# Nanobody changes against an ACT domain-containing protein

The surface this nanobody covers runs from the end of a helix, across neighbouring strands, to an acidic loop. It belongs to an ACT domain-containing protein from Nitrososphaerota, and the sequence shown may be just one domain. All structures and outcomes here are a model's predictions, not laboratory measurements.

Target sequence: MARHVFTTLVEDSLEAIIKVLLTTRQAQARLISAEVSDPGIENVKLLTMSVSIKPEKAEWLKRKLSNLPTVLEANYIEVGTGLKERTIM

Starting nanobody: QVKLQQSGGGLVQPGGSLRLSCAASESISNILRAGWYRQAPGNQRELVATILDDGRTFYADSVKGRFTISRDNAKNTVYLQMNNLEPGDTAVYYCNLRVPVDDTDSENYWGQGTQVTVSS

The predicted pose of the binder on its target:
């Protein structure tokens, strides 16, 4: 289990945000915090989640989130690795 | 393996128009979404516009009302119509296609980049 920060561009609806959270649970991730903010795109929200997750599950979760119809893009970084992983897409 | 070929960039005066094209080497009838991104020198790449598989579109606030994303599945091409261009629109523009591989996985394909320069 390691801390990861996921950033997800998602449609501005409660249903879309709920589905992101449900998908996060499917990865057996523990939610530490979540913040919804404005990314400068009308009708879209940025959901930033700090989670505890098995490192091997992080890429699986990114793919699952990215495949949601209501998600424009999803990325993550692992906290405290010294290696920087940034996927802008 | 999808390859993307971009065209349509160039130099234009403020208030002018350009149309960017992004042609895929294979059928894209089943894409999840397509997008245009841009990167100005010294800045991070930013999302400009996206179009979903159901035809819904999203635009960055800075381009809304001026830019239009569209796609033509028969031509395997995604377009960005850019009207009323401003110097702040100067950047390299990249197209992206997200294509499903199976029920739970997808791949991202990126175009080579097209320079757009808006100079006074």
């Amino acid at each position: 289990m390691a801390r990861h920060v996921f950033t997800t561009l998602v449609e501005d609806s409660l249903e879309a945000i709920i589905k992101v959270l449900l998908t996060t649970r499917q990865a057996q991730a523990r939610l530490i915090s979540a913040e919804v903010s404005d990314p400068g795109i009308e009708n879209v929200k940025l959901l930033t989640m700090s989670v505890s997750i098995k490192p091997e599950k992080a890429e699986w979760l990114k793919r699952k989130l990215s495949n949601l119809p209501t998600v424009l893009e999803a990325n993550y970084i692992e906290v405290g690795t010294g290696l920087k992983e940034r996927t802008i897409m | 393996q999808v390859k993307l070929q971009q065209s349509g960039g160039g130099l234009v005066q403020p208030g002018g128009s350009l149309r960017l094209s992004c042609a895929a080497s294979e059928s894209i009838s089943n894409i999840l979404r397509a997008g245009w991104y841009r990167q100005a020198p010294g800045n991070q790449r930013e999302l400009v516009a996206t179009i979903l598989d159901d035809g819904r579109t999203f635009y960055a606030d800075s381009v809304k009302g001026r830019f239009t994303i569209s796609r033509d599945n028969a031509k395997n091409t995604v377009y960005l119509q850019m009207n009323n261009l401003e110097p702040g629109d100067t950047a390299v523009y990249y197209c992206n296609l997200r294509v499903p591989v199976d029920d739970t996985d997808s791949e991202n394909y990126w175009g080579q980049g097209t320079q757009v320069t808006v100079s006074s």

Numbering runs sequentially along each chain, without an antibody scheme. At the start, the binder's CDR1 and CDR3 meet the target's helix around R63 and N67, its CDR2 covers target E11, V44 and L72, and its framework reaches target E73 and the G40–E42 loop. Each trial changes the baseline, the best design so far, and is compared with it.

## Trial 1: F58D + N108Y

F58D + N108Y is predicted to bind worse. In the baseline, F58 of CDR2 lies against target E11, N43, V44 and L72, while N108 of CDR3 has no stable partner. The variant cannot be placed reliably. Aspartate probably suits a partly hydrophobic patch beside a glutamate poorly, though either change could be responsible. Neither is kept.

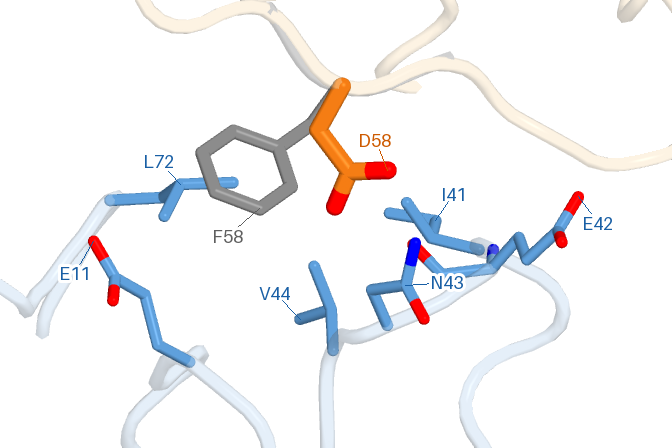
F58D laid onto the baseline pose near target E11, V44 and L72, with the old side chain gray, the new one orange and target residues blue. Only one of the repeated predictions is pictured each time, with dashes for its possible hydrogen bonds; the text follows the consensus of the predictions, so the two can differ.

## Trial 2: L32V + R56L

With L32V + R56L, predicted affinity falls sharply, and the baseline stands. Binder L32 in CDR1 rests on target N67, and R56 in CDR2 forms a salt bridge with target E11. Valine has less reach and leucine cannot pair with a charge, but the variant's position is too uncertain to show which matters.

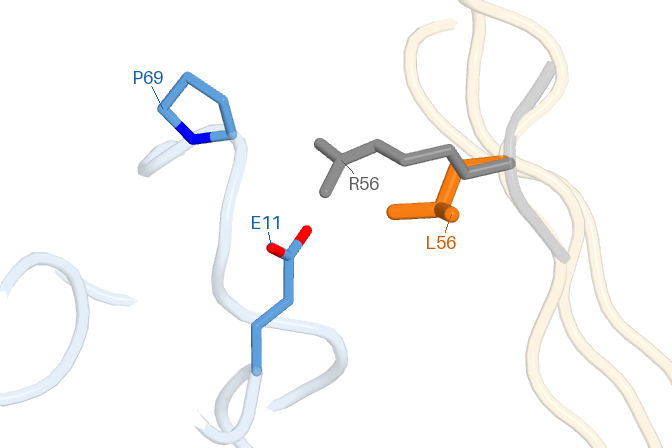
R56L overlaid on the baseline pose, with target E11 and P69.

## Trial 3: Y59W

Y59W gives a poorer predicted binder and is dropped. Y59 in CDR2 only grazes target I41 and E42, yet with tryptophan the model finds no dependable binding position. Such faint contacts do not explain the result.

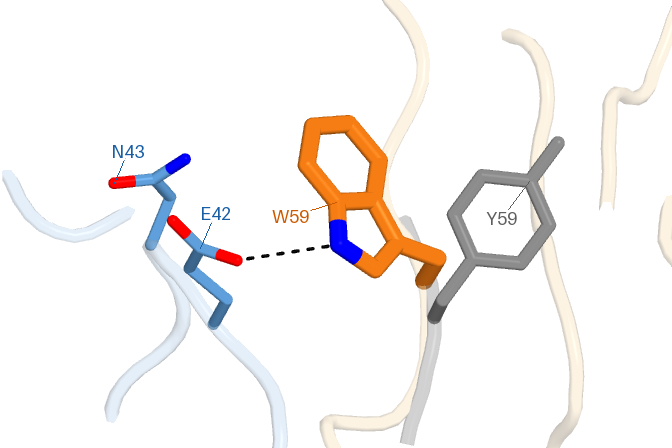
Y59W beside target E42 and N43.

## Trial 4: L32K

L32K improves the modelled interface. Lysine leans on target N67 as leucine does, and the gains appear in CDR3: binder S106 makes a backbone hydrogen bond with target R63, and binder E107 forms a salt bridge to the same arginine. Binder R33 loses its nonpolar contact with target L72. A long, polar-tipped side chain may sit more comfortably at this helix end, letting CDR3 settle. L32K enters the baseline.

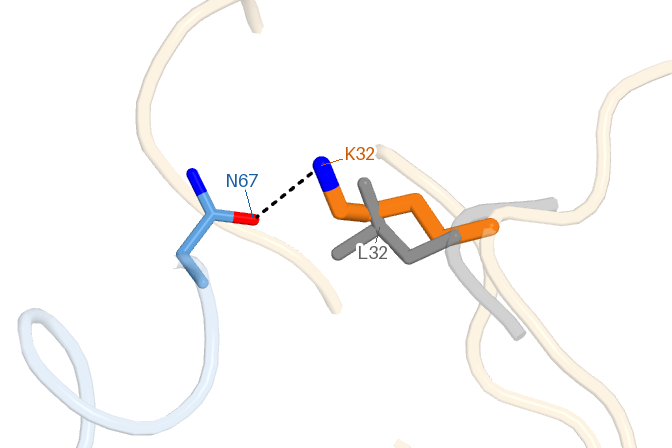
L32K next to target N67.

## Trial 5: R98Y + S106T

Predicted affinity rises with R98Y + S106T, both in CDR3. Y98 gives up arginine's hydrogen bond to the backbone of target S66 but stays against that residue. T106 keeps the backbone bond with target R63 and adds contact with N67. Binder R33, Y37 and L47 also gain close contact with target L72, E73 and L9, respectively. The ring and extra methyl may make a snugger fit, though their shares cannot be separated. Both are carried forward.

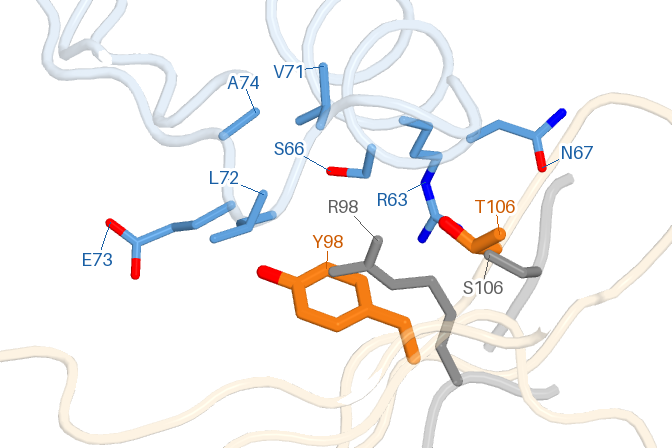
R98Y and S106T with target R63, S66, N67 and E73.

## Trial 6: K32D + Y98K + V99I

The modelled interface deteriorates badly with K32D + Y98K + V99I. Binder K32 touches target N67 and hydrogen-bonds to its backbone, whereas D32 holds no contact. K98 trades tyrosine's contact with target S66 for a bond to the L72 backbone, and CDR3 position 99 stays unengaged. Binder R33 loses its own bond to that backbone. Aspartate is a plausible liability, since exposed carbonyls at a helix end favor donors over negative charge. The set is discarded.

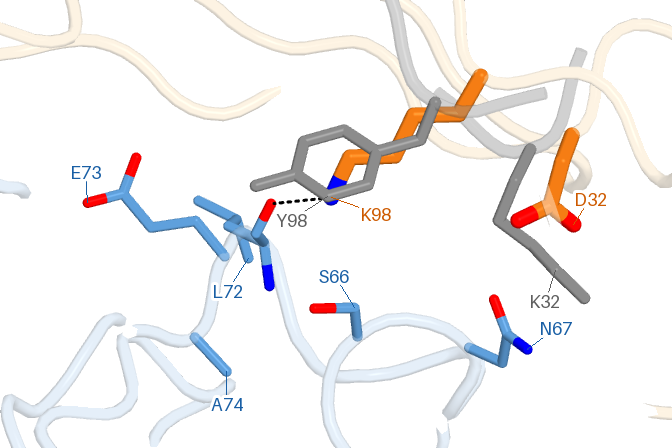
Y98K and K32D near target S66, N67 and L72.

## Trial 7: T104D

T104D leaves predicted affinity about the same. In CDR3, threonine's hydrogen bond to target K64 gives way to backbone bonds with target K64 and N67. No salt bridge appears despite the nearby lysine, so the exchange looks roughly even. The baseline keeps T104.

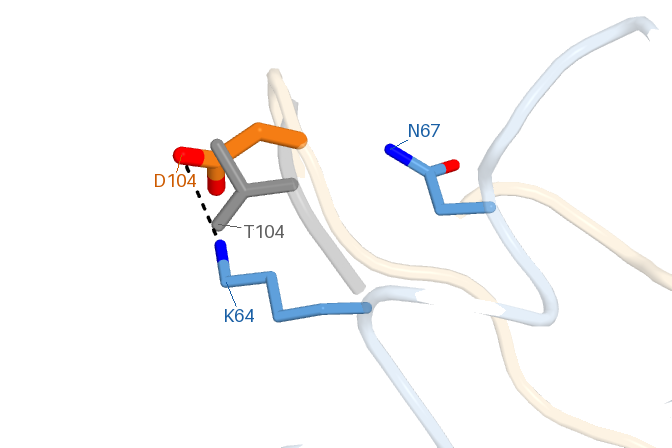
T104D alongside target K64 and N67.

## Trial 8: R56S + Y59R

R56S + Y59R is a poorer predicted binder and is set aside. Serine loses the salt bridge to target E11 and finds no replacement. Binder R59, like tyrosine, merely brushes target I41 and E42. A positive charge added here apparently does not make up for the one removed at 56.

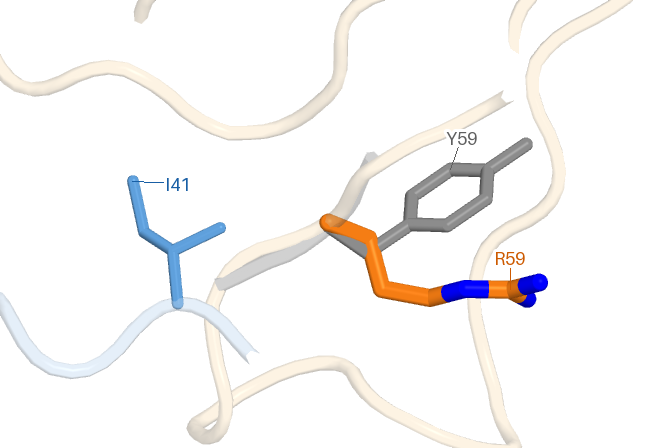
Y59R near target I41.

## Trial 9: F58W + Y98T

Predicted affinity drops steeply for F58W + Y98T, so neither change stays. The baseline has F58 over target E11, V44 and L72 and Y98 against target S66, while the variant has no trustworthy placement. Tryptophan may crowd the first site, or threonine may underfill the second.

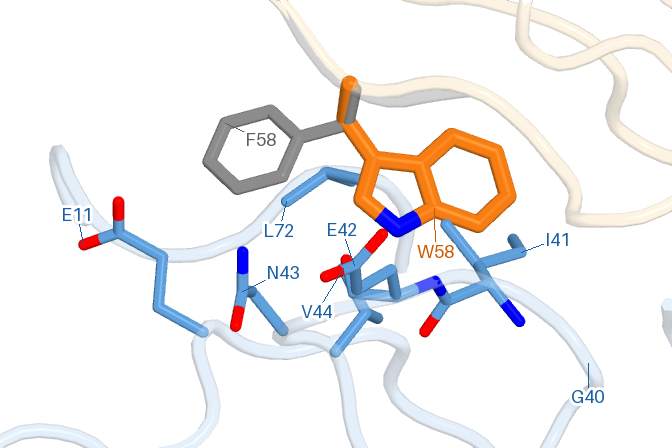
F58W superimposed on the baseline pose, with target E11, V44 and L72.

## Trial 10: R33S + R56L + Y59K

R33S + R56L + Y59K is predicted to bind much worse. R33 in CDR1 hydrogen-bonds to the backbone of target S66, V71 and L72, and serine keeps none of this. L56 loses the salt bridge to target E11, while K59 remains marginal beside target I41 and E42. Binder K32 picks up bonds to the target's S66, L68 and V71 backbone, apparently not enough to compensate. The baseline is unchanged.

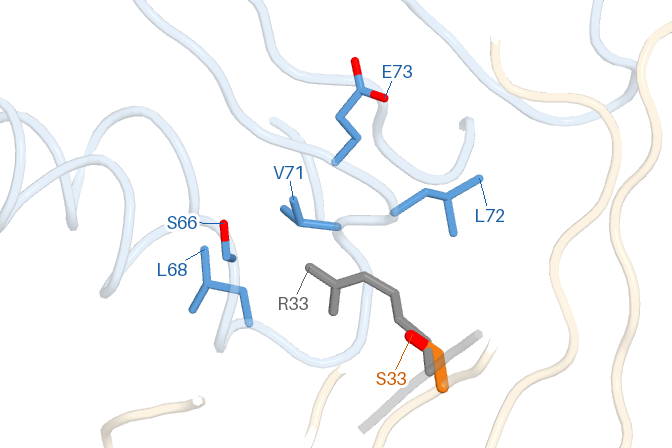
R33S facing target S66, V71 and L72.

## Trial 11: R33Y + D105Y + E107K

R33Y + D105Y + E107K makes a far poorer predicted binder and is not kept. The changes remove the arginine that bonds to the target backbone and both CDR3 acids beside target R63, where D105 makes close contact and E107 a salt bridge. The variant's placement is uncertain, but lysine facing that arginine would be expected to repel it.

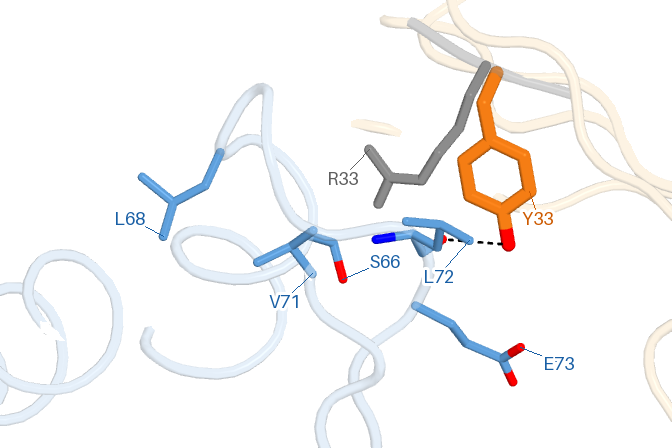
R33Y with target S66, V71 and L72.

## Trial 12: K32G + R33I + T106I

With K32G + R33I + T106I, the modelled interface deteriorates severely, and the baseline holds. The original residues bond with target N67 (from K32), S66, V71 and L72 (from R33), and R63 (from T106). No reliable complex emerges for the variant. Stripping both CDR1 side chains of their hydrogen-bond donors is a likely cause.

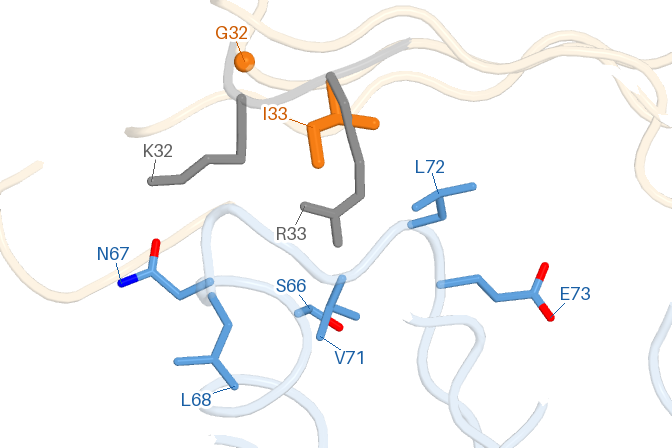
R33I and K32G laid onto the baseline pose, near target S66, N67, V71 and L72.

## Trial 13: R33N + P100R + N108E

R33N + P100R + N108E is predicted to bind better. N33 retains only the bond to the target's L72 backbone, while binder K32 now bonds to the backbone of target S66 and L68. The shorter asparagine may make room for lysine while preserving a bond that serine lacks in trial 10. In CDR3, where neither old residue has a steady partner, R100 skims target N67 and P69, and E108 forms a salt bridge with target K62. All three join the baseline, with the credit unresolved.

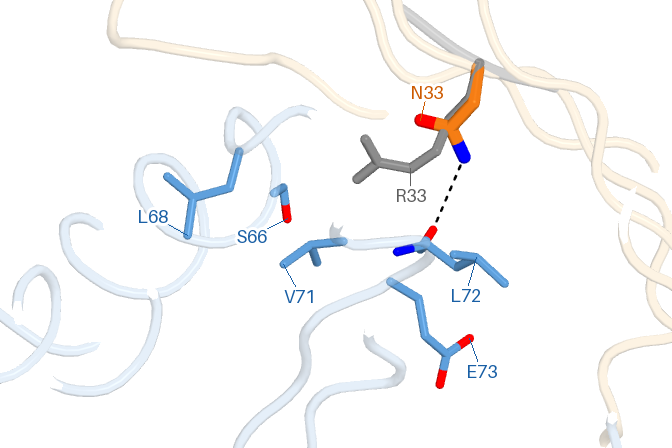
R33N beside target S66, L68, V71 and L72.

## Trial 14: K32I + T50M + F58H

Predicted affinity falls with K32I + T50M + F58H. Isoleucine cannot make lysine's bonds to the backbone of target S66, L68 and V71, and only brushes S66 and N67. Binder T106 also loses its bonds to target N67. In CDR2, M50 touches target L72 as threonine does, and H58 keeps phenylalanine's contacts while adding a hydrogen bond to target E11. The losses around the helix end seem the likelier cause. None is kept.

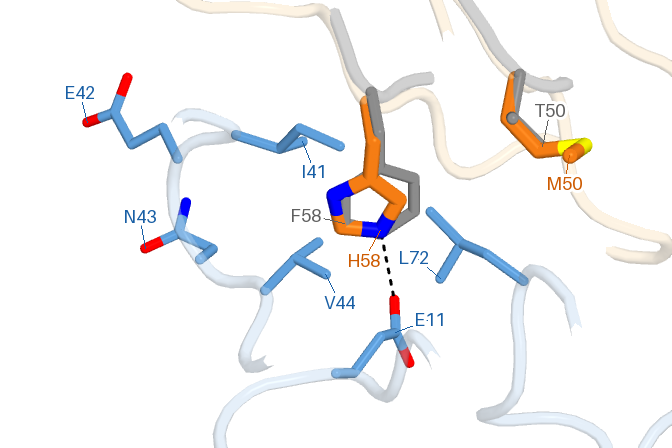
F58H and T50M with target E11, V44 and L72.

## Trial 15: S29P

S29P makes little difference to the modelled interface. Neither serine nor proline at this CDR1 position holds a target contact, which fits the neutral result. S29 stays.

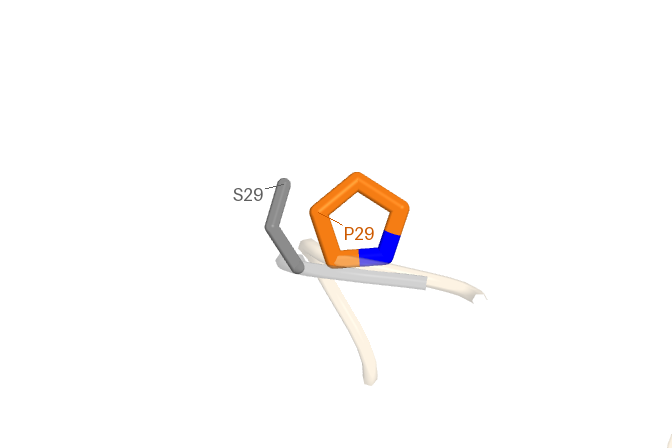
S29P, with no target residue close enough to draw.

## Trial 16: K32N + Y98K + T106S

K32N + Y98K + T106S is predicted to bind about as well as the baseline. N32 and S106 both touch target N67 but lose their predecessors' hydrogen bonds. K98 leaves target S66, stays against E73 and bonds to the L72 backbone, while binder N33 gains a bond to the target's V71 backbone. These gains may offset the losses, so K32 is not indispensable, and Y98K is not always harmful. The baseline is retained.

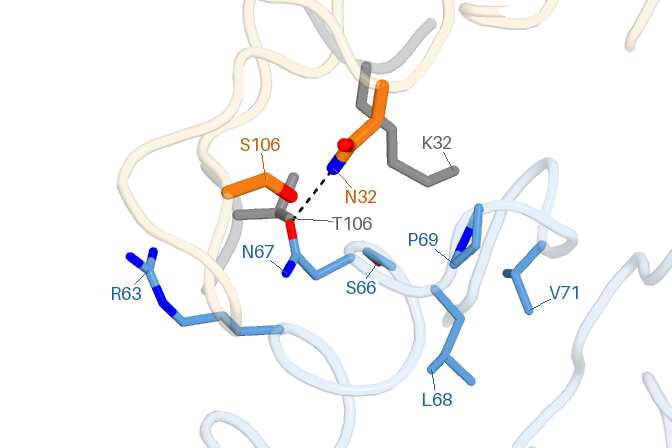
K32N and T106S near target S66, N67 and L68.

## Trial 17: N33S + R56L + R100P

N33S + R56L + R100P lowers predicted affinity greatly and is discarded. It replaces the binder residues that bond to the target's L72 backbone, pair with E11, and lightly touch N67 and P69. The model cannot settle on a binding position. Every variant lacking R56 fares worse, which implicates its salt bridge, although R56 is never changed alone.

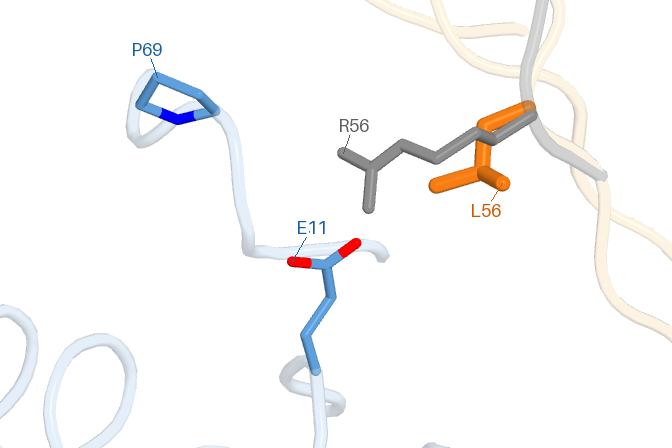
R56L overlaid on the baseline pose, beside target E11 and P69.

## What this target wants from a binder

The best design is the baseline from trial 13, carrying L32K + R33N + R98Y + P100R + S106T + N108E. Its interface is confidently modelled, and it is predicted to bind far better than the start.

Final nanobody: QVKLQQSGGGLVQPGGSLRLSCAASESISNIKNAGWYRQAPGNQRELVATILDDGRTFYADSVKGRFTISRDNAKNTVYLQMNNLEPGDTAVYYCNLYVRVDDTDTEEYWGQGTQVTVSS

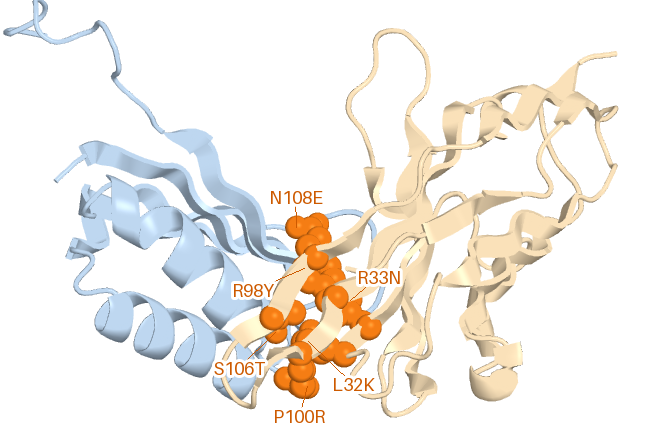
The final complex, with the target pale blue, the binder pale orange and side chains that differ from the start as orange spheres.

The predictions favor hydrogen-bond donors for the target's exposed backbone from S66 to L72, supplied here by binder K32 and N33. Lysine at 32 is the only gain shown in isolation, though asparagine is tolerated in combination. Along the target's basic helix they favor an acidic CDR3, with D105 and E107 pairing with target R63 and E108 with target K62. Binder T104, Y98 and T106 fit against target K64, S66 and N67, respectively.

On the strands, the predictions favor a positive side chain at binder 56 for target E11 and a moderate-sized ring at 58 over target V44 and L72. The framework contacts remain untested: binder Y37 with target E73, L47 with L9 and I41, D61 with G40, and K64 with E42.

They argue against tryptophan at binder 59. With less certainty, because the changes come in groups, they also disfavor losing R56, removing the acids facing target R63, aspartate or tryptophan at 58, acidic or nonpolar residues at 32, and serine, tyrosine or isoleucine at 33.